# Interface mutations in a minibinder against an HPt domain-containing protein

Target, an HPt domain-containing protein from a Flavobacteriales bacterium: MPQRHTDLSTLDRLFKGNRAQVVQWVQLYLEEAPGLFQRVEACLAKGDTDGLRAAAHELRPQAHYLGSARMLELLGLIGNCAGRAGASACTVAVGELLELGRRITAELKADVLGG

Starting binder, 94 residues: NKKKKEESEEEEEEKKKETEDHVEAFLDRLKKIIKRLVRQIKEIKKNNKGSKEGKKKIKELIKQLKEMKELKQNEYGDFIKEIFKELEEEEKKD

Predicted starting complex, target first:
Amino acid sequence: MPQRHTDLSTLDRLFKGNRAQVVQWVQLYLEEAPGLFQRVEACLAKGDTDGLRAAAHELRPQAHYLGSARMLELLGLIGNCAGRAGASACTVAVGELLELGRRITAELKADVLGG
Amino acid sequence: NKKKKEESEEEEEEKKKETEDHVEAFLDRLKKIIKRLVRQIKEIKKNNKGSKEGKKKIKELIKQLKEMKELKQNEYGDFIKEIFKELEEEEKKD
């Protein structure tokens, strides 16, 4: 069994089991998420602490609706770390977030769109 | 106990704000989905009027809009109604 990084049950309930509408929501996430992850990466590279915190904050609802507890955890770590120690202190957590984001994207494309 | 009570109240307020942020983000994305569907229909009517491919795509997009409109019975249904009402009023002005 492939290891799942997402749990779409909240979206299924909100759309009352209409899977086509869950697919629409996921499609827009897949279109918007690369820009958000690029902002996280760019803010880290520039040492832009406020920008990193804002980008991580914007990603938190996405992690919630995709049902990714690990993504929520990483986004919280980045927010706290950037606030306490500045953006450059978040290199490891951002690296883990970007890898998880790639895996979630692949999972959603395979399980939601490719099916 | 005073400090402990203040920390509990701060935790509760933070959770409420987090919930409100999540609801707002969901509604913003939902509104974007609906607006995107409407915009795609308008663009195809403008650019591909009369083509068989354009007519087929418009039918698909209208079906998707109808399914979104029929969500009005879920907990976000009132917001969905307001989105469609706003779009209809924009069309009257044009």

The largely helical target site included a hydrophobic patch (Leu14, Phe15, Trp25, Leu28, Tyr65) and charged residues such as Glu31, Glu32 and Arg60. The binder's first helix made most of the starting contacts, supported by its second and third. All structures and binding changes came from a computational model, not from measurement. Each round mutated the baseline, the best design up to that point.

## Glutamate 18 to isoleucine, aspartate 21 to leucine, arginine 36 to aspartate, glutamate 67 to histidine

Binder Glu18 and Arg36 formed salt bridges with target Arg60 and Glu31, respectively, while Asp21 and Glu67 only grazed the target. The mutations seemed to hurt predicted binding. Leu21 packed against target His57 and Pro61, and His67 hydrogen-bonded to target Asn18, but both salt bridges disappeared, probably outweighing those gains.

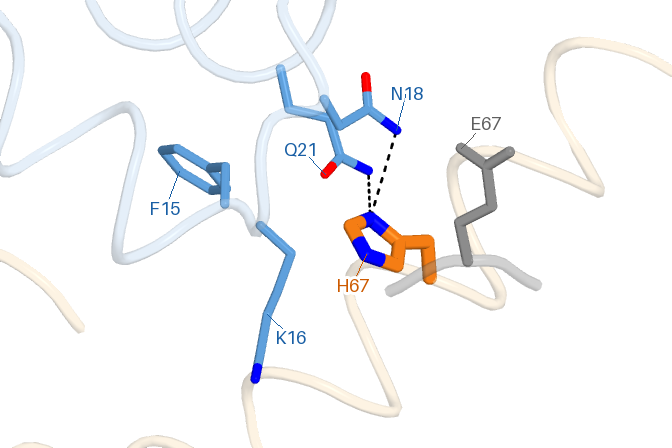
Glutamate 67 to histidine near target Asn18 and Gln21, with the old binder overlaid on the new pose (old side chain gray, new orange, target residues blue). Throughout, dashed lines are the polar contacts of just the one model drawn; the text counts only contacts that most of the models share.

## Alanine 25 to glutamate, isoleucine 33 to leucine, leucine 37 to glutamate

In the binder's first helix, Ala25 touched target Pro61, Ile33 lay against target Gln24 and Trp25, and Leu37 brushed that glutamine. Predicted binding was reduced. Leu33 kept the same partners, Glu25 hydrogen-bonded to target Gln62, and Glu37 packed against target Gln24, which lost its hydrogen bond from binder Gln64. Partly burying two new charges may have been costly.

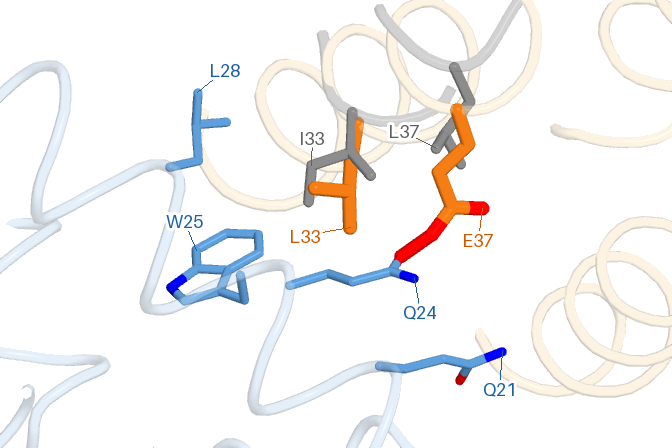
Isoleucine 33 to leucine and leucine 37 to glutamate, near target Gln24 and Trp25.

## Glutamate 18 to threonine, phenylalanine 26 to alanine, arginine 36 to lysine, leucine 71 to glycine

Besides the two salt-bridging residues, this round replaced binder Phe26, nestled among target Leu11, Leu14, Phe15, Trp25 and Tyr65, and binder Leu71, which touched target Phe15. The modelled complex appeared far less stable than the baseline, and the binder could not be placed reliably. Alanine and glycine plausibly left the hydrophobic patch uncovered.

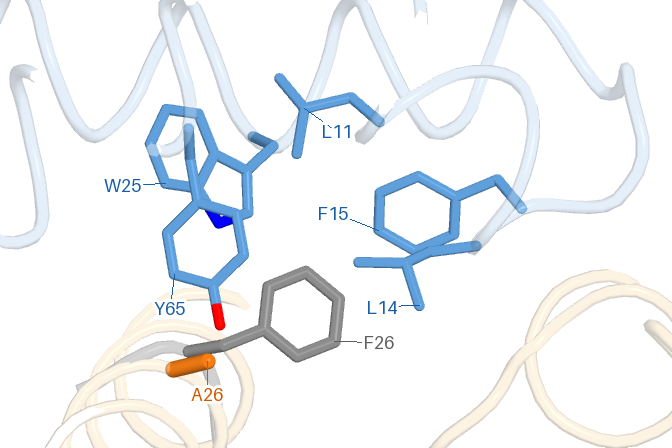
Phenylalanine 26 to alanine, overlaid on the earlier pose among target Leu14, Phe15, Trp25 and Tyr65.

## Glutamate 18 to arginine, valine 23 to aspartate, lysine 32 to serine

Binder Glu18 paired with target Arg60, and Val23 skimmed target Tyr65. Binder Lys32 lay across target Leu28 and paired with target Glu32. Computed binding weakened. Arg18 found no lasting partner, Asp23 remained peripheral, and Ser32 scarcely reached the target. Losing two salt bridges was the likely cost.

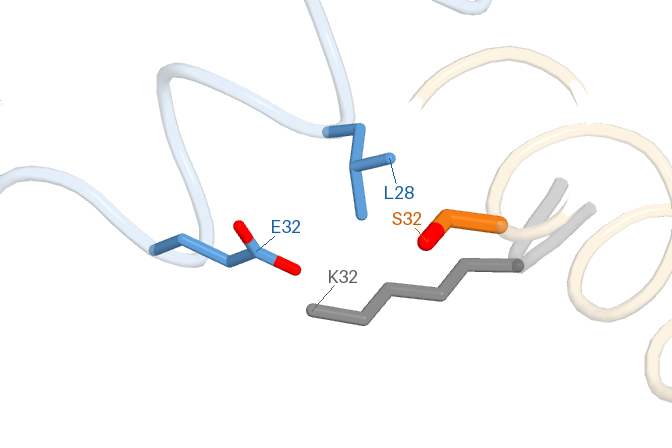
Lysine 32 to serine, beside target Leu28 and Glu32.

## Isoleucine 33 to leucine, methionine 68 to histidine, tyrosine 76 to methionine

These binder residues, one per helix, contacted the target at Gln24 and Trp25 (Ile33), Gln21 (Met68) and Leu14 (Tyr76). The baseline remained the better predicted binder. The variant's pose was too uncertain for contacts to explain why.

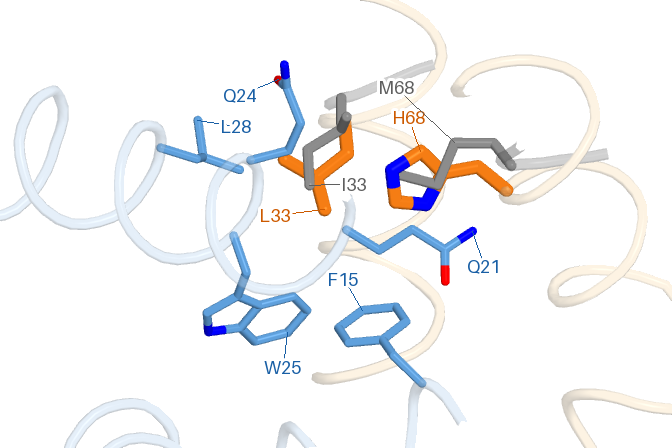
Isoleucine 33 to leucine and methionine 68 to histidine, near target Gln21, Gln24 and Trp25.

## Arginine 29 to proline, isoleucine 33 to methionine

Binder Arg29, one turn from Ile33, packed against target Trp25, Leu28 and Tyr29, paired with target Glu32 and hydrogen-bonded to target Gln62. In the model, these mutations left the design far worse at binding, with no dependable pose. Proline lacks a backbone amide hydrogen and probably distorted the main contact helix.

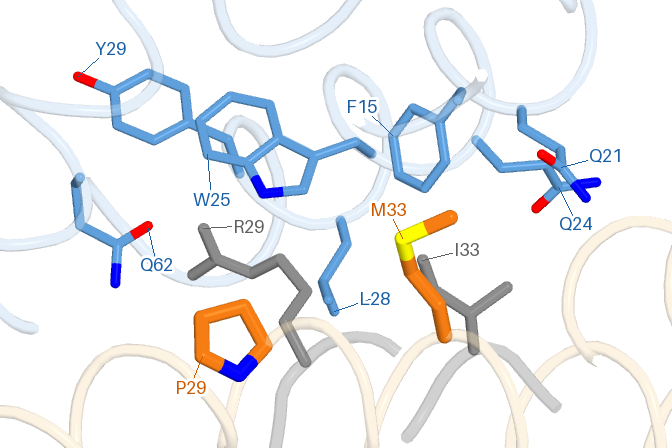
Arginine 29 to proline and isoleucine 33 to methionine, near target Trp25, Leu28 and Gln62.

## Alanine 25 to leucine, phenylalanine 26 to leucine

Binder Ala25 rested on target Pro61, and Phe26 filled the hydrophobic patch. The mutations seemed not to matter for predicted binding, and the baseline stood. Leu26 retained only target Leu14 and Trp25, whereas Leu25 extended to target Gln62 and Tyr65. One residue's added packing may have offset the other's loss.

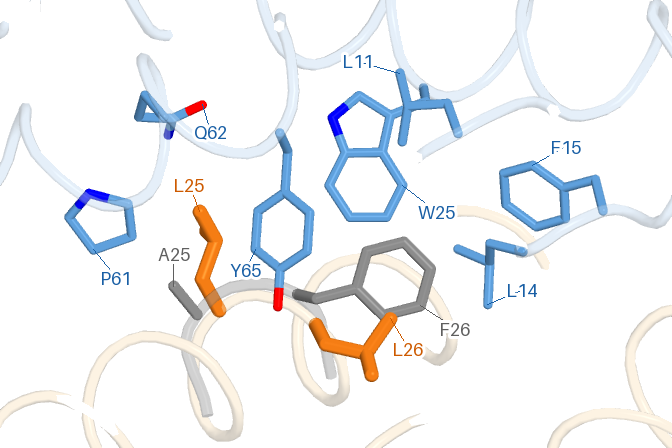
Alanine 25 to leucine and phenylalanine 26 to leucine, near target Leu14, Trp25, Pro61 and Tyr65.

## Glutamine 64 to leucine, leucine 71 to glycine, asparagine 74 to tryptophan

Binder Gln64 hydrogen-bonded to target Gln24, Leu71 touched target Phe15, and Asn74 hydrogen-bonded to the backbone of target Leu14. Predicted binding was essentially unchanged, so the baseline was kept. Leu64 packed against target Ala20, Gln21 and Gln24. Gly71 lost contact, but Trp74 reached target Phe15, perhaps standing in for the missing leucine.

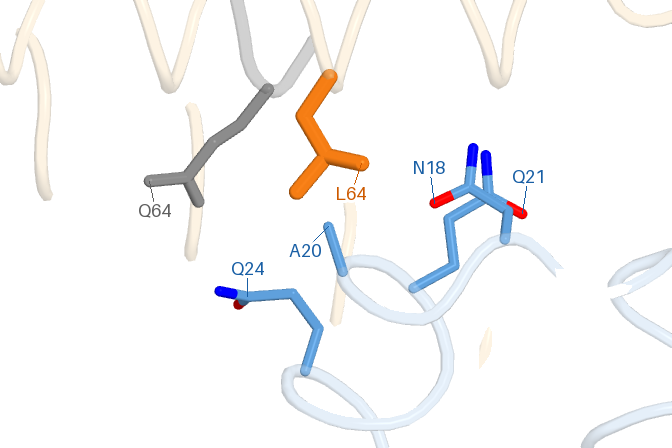
Glutamine 64 to leucine, beside target Ala20, Gln21 and Gln24.

## Arginine 29 to lysine, glutamate 67 to aspartate

Binder Arg29 combined packing with polar bonds, while Glu67 only skirted target Asn18 and Gln21. The modelled complex appeared more stable, and this variant became the baseline. Lys29 kept all of arginine's partners except target Tyr29. Asp67 hydrogen-bonded to target Asn18, and binder Glu75 gained a salt bridge with target Arg13. These added polar contacts may have helped.

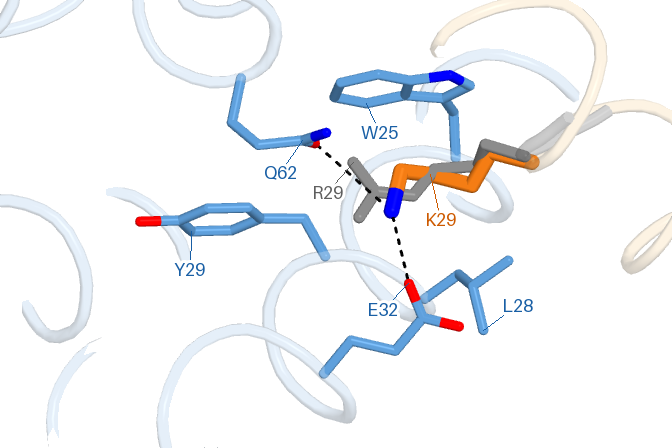
Arginine 29 to lysine, among target Trp25, Leu28, Glu32 and Gln62.

## Methionine 68 to phenylalanine, asparagine 74 to proline, isoleucine 80 to valine, glutamate 88 to leucine

Binder Met68 touched target Gln21, and Asn74 bonded to the target backbone. Ile80 and Glu88, in the third helix, had no lasting contacts. Computed binding improved, and all four mutations were carried forward. Phe68 packed against target Phe15, Gln21 and Gln24, Val80 against target Leu14, and Leu88 against target His64. Broader nonpolar contact probably outweighed the hydrogen bond that Pro74 gave up, though no mutation was tested alone.

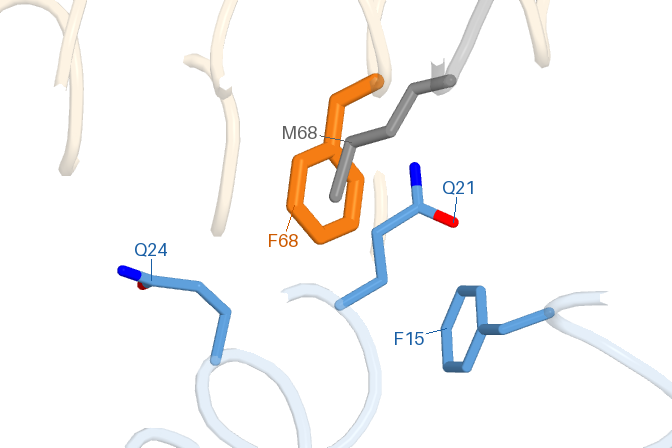
Methionine 68 to phenylalanine, beside target Phe15, Gln21 and Gln24.

## Phenylalanine 26 to asparagine, aspartate 67 to threonine

In the new baseline, binder Phe26 covered target Leu14, Phe15, Trp25 and Tyr65, while Asp67 was only marginally in contact. The baseline was predicted to bind far better than this variant. Asn26 hydrogen-bonded to target Trp25 but packed only against Tyr65, and Thr67 touched target Gln21. A polar amide probably suited the hydrophobic patch poorly.

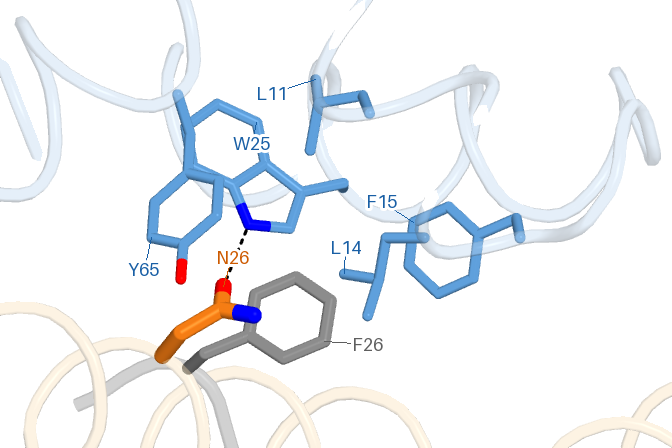
Phenylalanine 26 to asparagine, among target Leu14, Phe15, Trp25 and Tyr65.

## Phenylalanine 79 to leucine, valine 80 to phenylalanine

Binder Phe79 lay against target Arg13, Leu14 and Lys16, and Val80 also touched Leu14. In the model, the mutations left the design much worse at binding. Leu79 only grazed target Lys16. Phe80 still met target Leu14, but binder Tyr76 lost its packing and backbone hydrogen bond there. Moving the ring along by one residue apparently disturbed the third helix's fit.

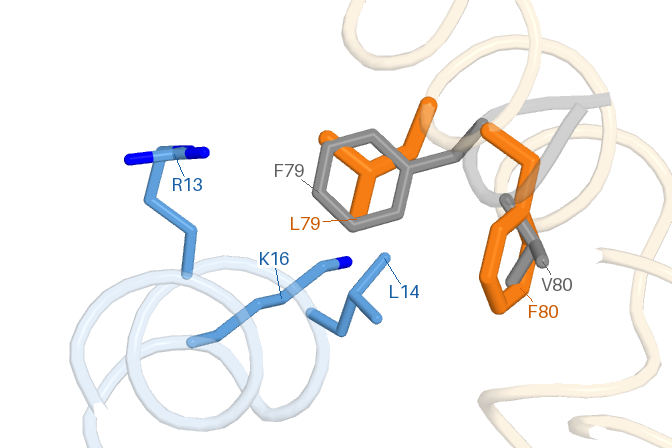
Phenylalanine 79 to leucine and valine 80 to phenylalanine, near target Arg13, Leu14 and Lys16.

## Lysine 5 to arginine, leucine 37 to valine, glutamate 86 to aspartate

Binder Lys5 had no stable contact, Leu37 brushed target Gln24, and Glu86 formed a salt bridge with target Arg13. The mutations seemed to hurt predicted binding. Arg5 and Val37 changed little locally, but Asp86 lost the bridge, probably because its side chain was too short.

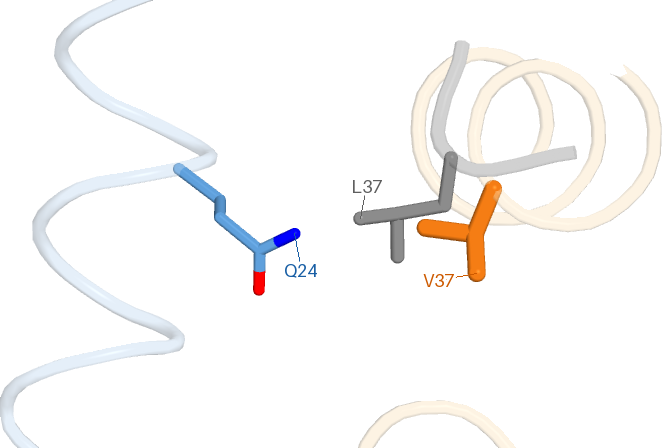
Leucine 37 to valine, beside target Gln24.

## Histidine 22 to valine, glutamine 64 to serine

Binder His22 packed against target Pro61 and His64 and made a backbone hydrogen bond with target Tyr65, while Gln64 bonded to target Gln24. Predicted binding was reduced. Val22 and Ser64 preserved these interactions, so their own contacts did not explain the decline. Elsewhere, binder Arg36 lost a hydrogen bond to target Gln24.

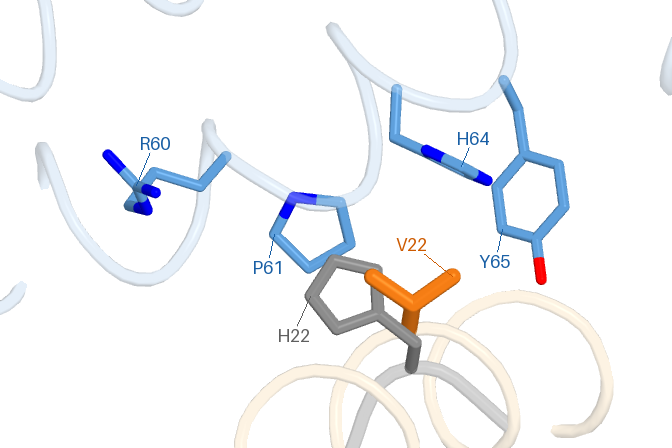
Histidine 22 to valine, near target Pro61, His64 and Tyr65.

## Phenylalanine 26 to leucine, lysine 32 to leucine, leucine 87 to threonine

Binder Phe26 occupied the hydrophobic patch, Lys32 paired with target Glu32, and Leu87 lightly touched target Thr10 and His64. The modelled complex appeared less stable than the baseline. Leu26 lost target Phe15 and Trp25, and Thr87 stayed marginal. Leu32 still packed against target Leu28 but could not form the salt bridge, and binder Glu91 lost another with target Arg60. These losses probably contributed.

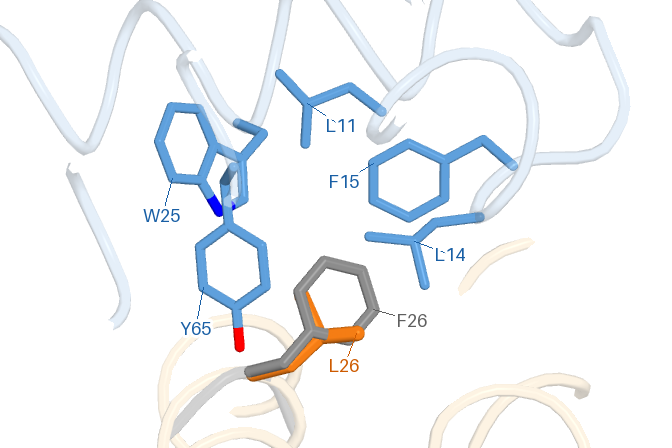
Phenylalanine 26 to leucine, among target Leu14, Phe15, Trp25 and Tyr65.

## Phenylalanine 26 to valine, lysine 29 to methionine, aspartate 67 to glutamate

Binder Phe26 covered the hydrophobic patch, Lys29 lay on target Trp25 and Leu28 while pairing with Glu32, and Asp67 grazed target Asn18. Computed binding improved, and the variant became the baseline. Val26 packed against target Leu14, Trp25 and Tyr65, and the restored Glu67 hydrogen-bonded to target Asn18. Met29 kept the packing without the salt bridge. An uncharged chain may have suited that nonpolar surface, especially as binder Lys32 still paired with target Glu32.

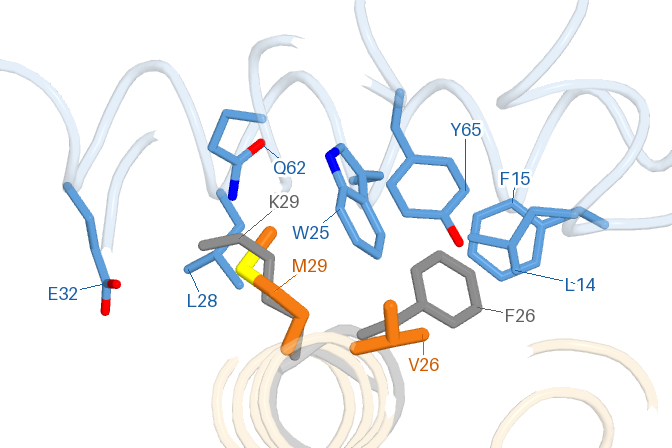
Phenylalanine 26 to valine and lysine 29 to methionine, near target Leu14, Trp25, Leu28 and Tyr65.

## The final design

This last variant was the best overall, with a confidently modelled interface and far better predicted binding than the start. It differed from the starting binder at Val26, Met29, Phe68, Pro74, Val80 and Leu88.

Final binder: NKKKKEESEEEEEEKKKETEDHVEAVLDMLKKIIKRLVRQIKEIKKNNKGSKEGKKKIKELIKQLKEFKELKQPEYGDFVKEIFKELLEEEKKD

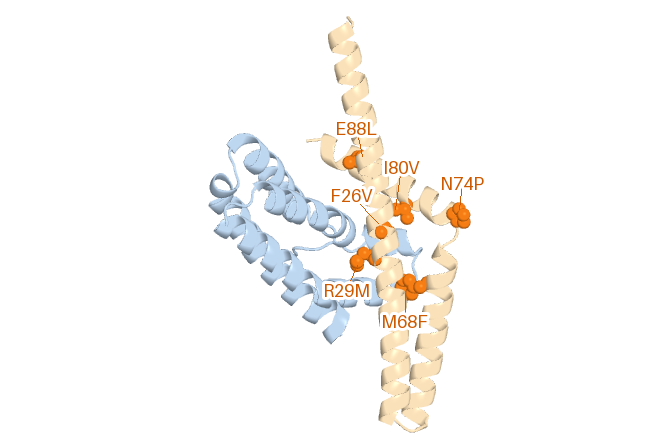
The final complex, with the target pale blue, the binder pale orange and side chains differing from the start as orange spheres.

## What the target wanted from a binder

Because mutations came in groups, preferences at single positions remained inferences. The predictions favored a nonpolar core over target Leu14, Phe15, Trp25, Leu28 and Tyr65, supplied by binder Val26, Met29, Leu30, Ile33, Phe68 and Leu71. Position 26 appeared to need a hydrophobic side chain larger than alanine, though not necessarily a ring. Aromatic Tyr76 and Phe79 on the binder added cover over target Leu14.

Around that core, the predictions favored long, complementary charges: binder Glu18 and Glu91 for target Arg60, binder Glu86 for target Arg13, and binder Lys32 and Arg36 for target Glu32 and Glu31. Binder His22, Gln64 and Glu67 added hydrogen bonds to target Tyr65, Gln24 and Asn18, respectively.

The predictions disfavored designs with alanine or asparagine at binder position 26, proline at 29, or the ring moved from 79 to 80, as well as those that broke the salt bridges at 18, 32, 36 or 86.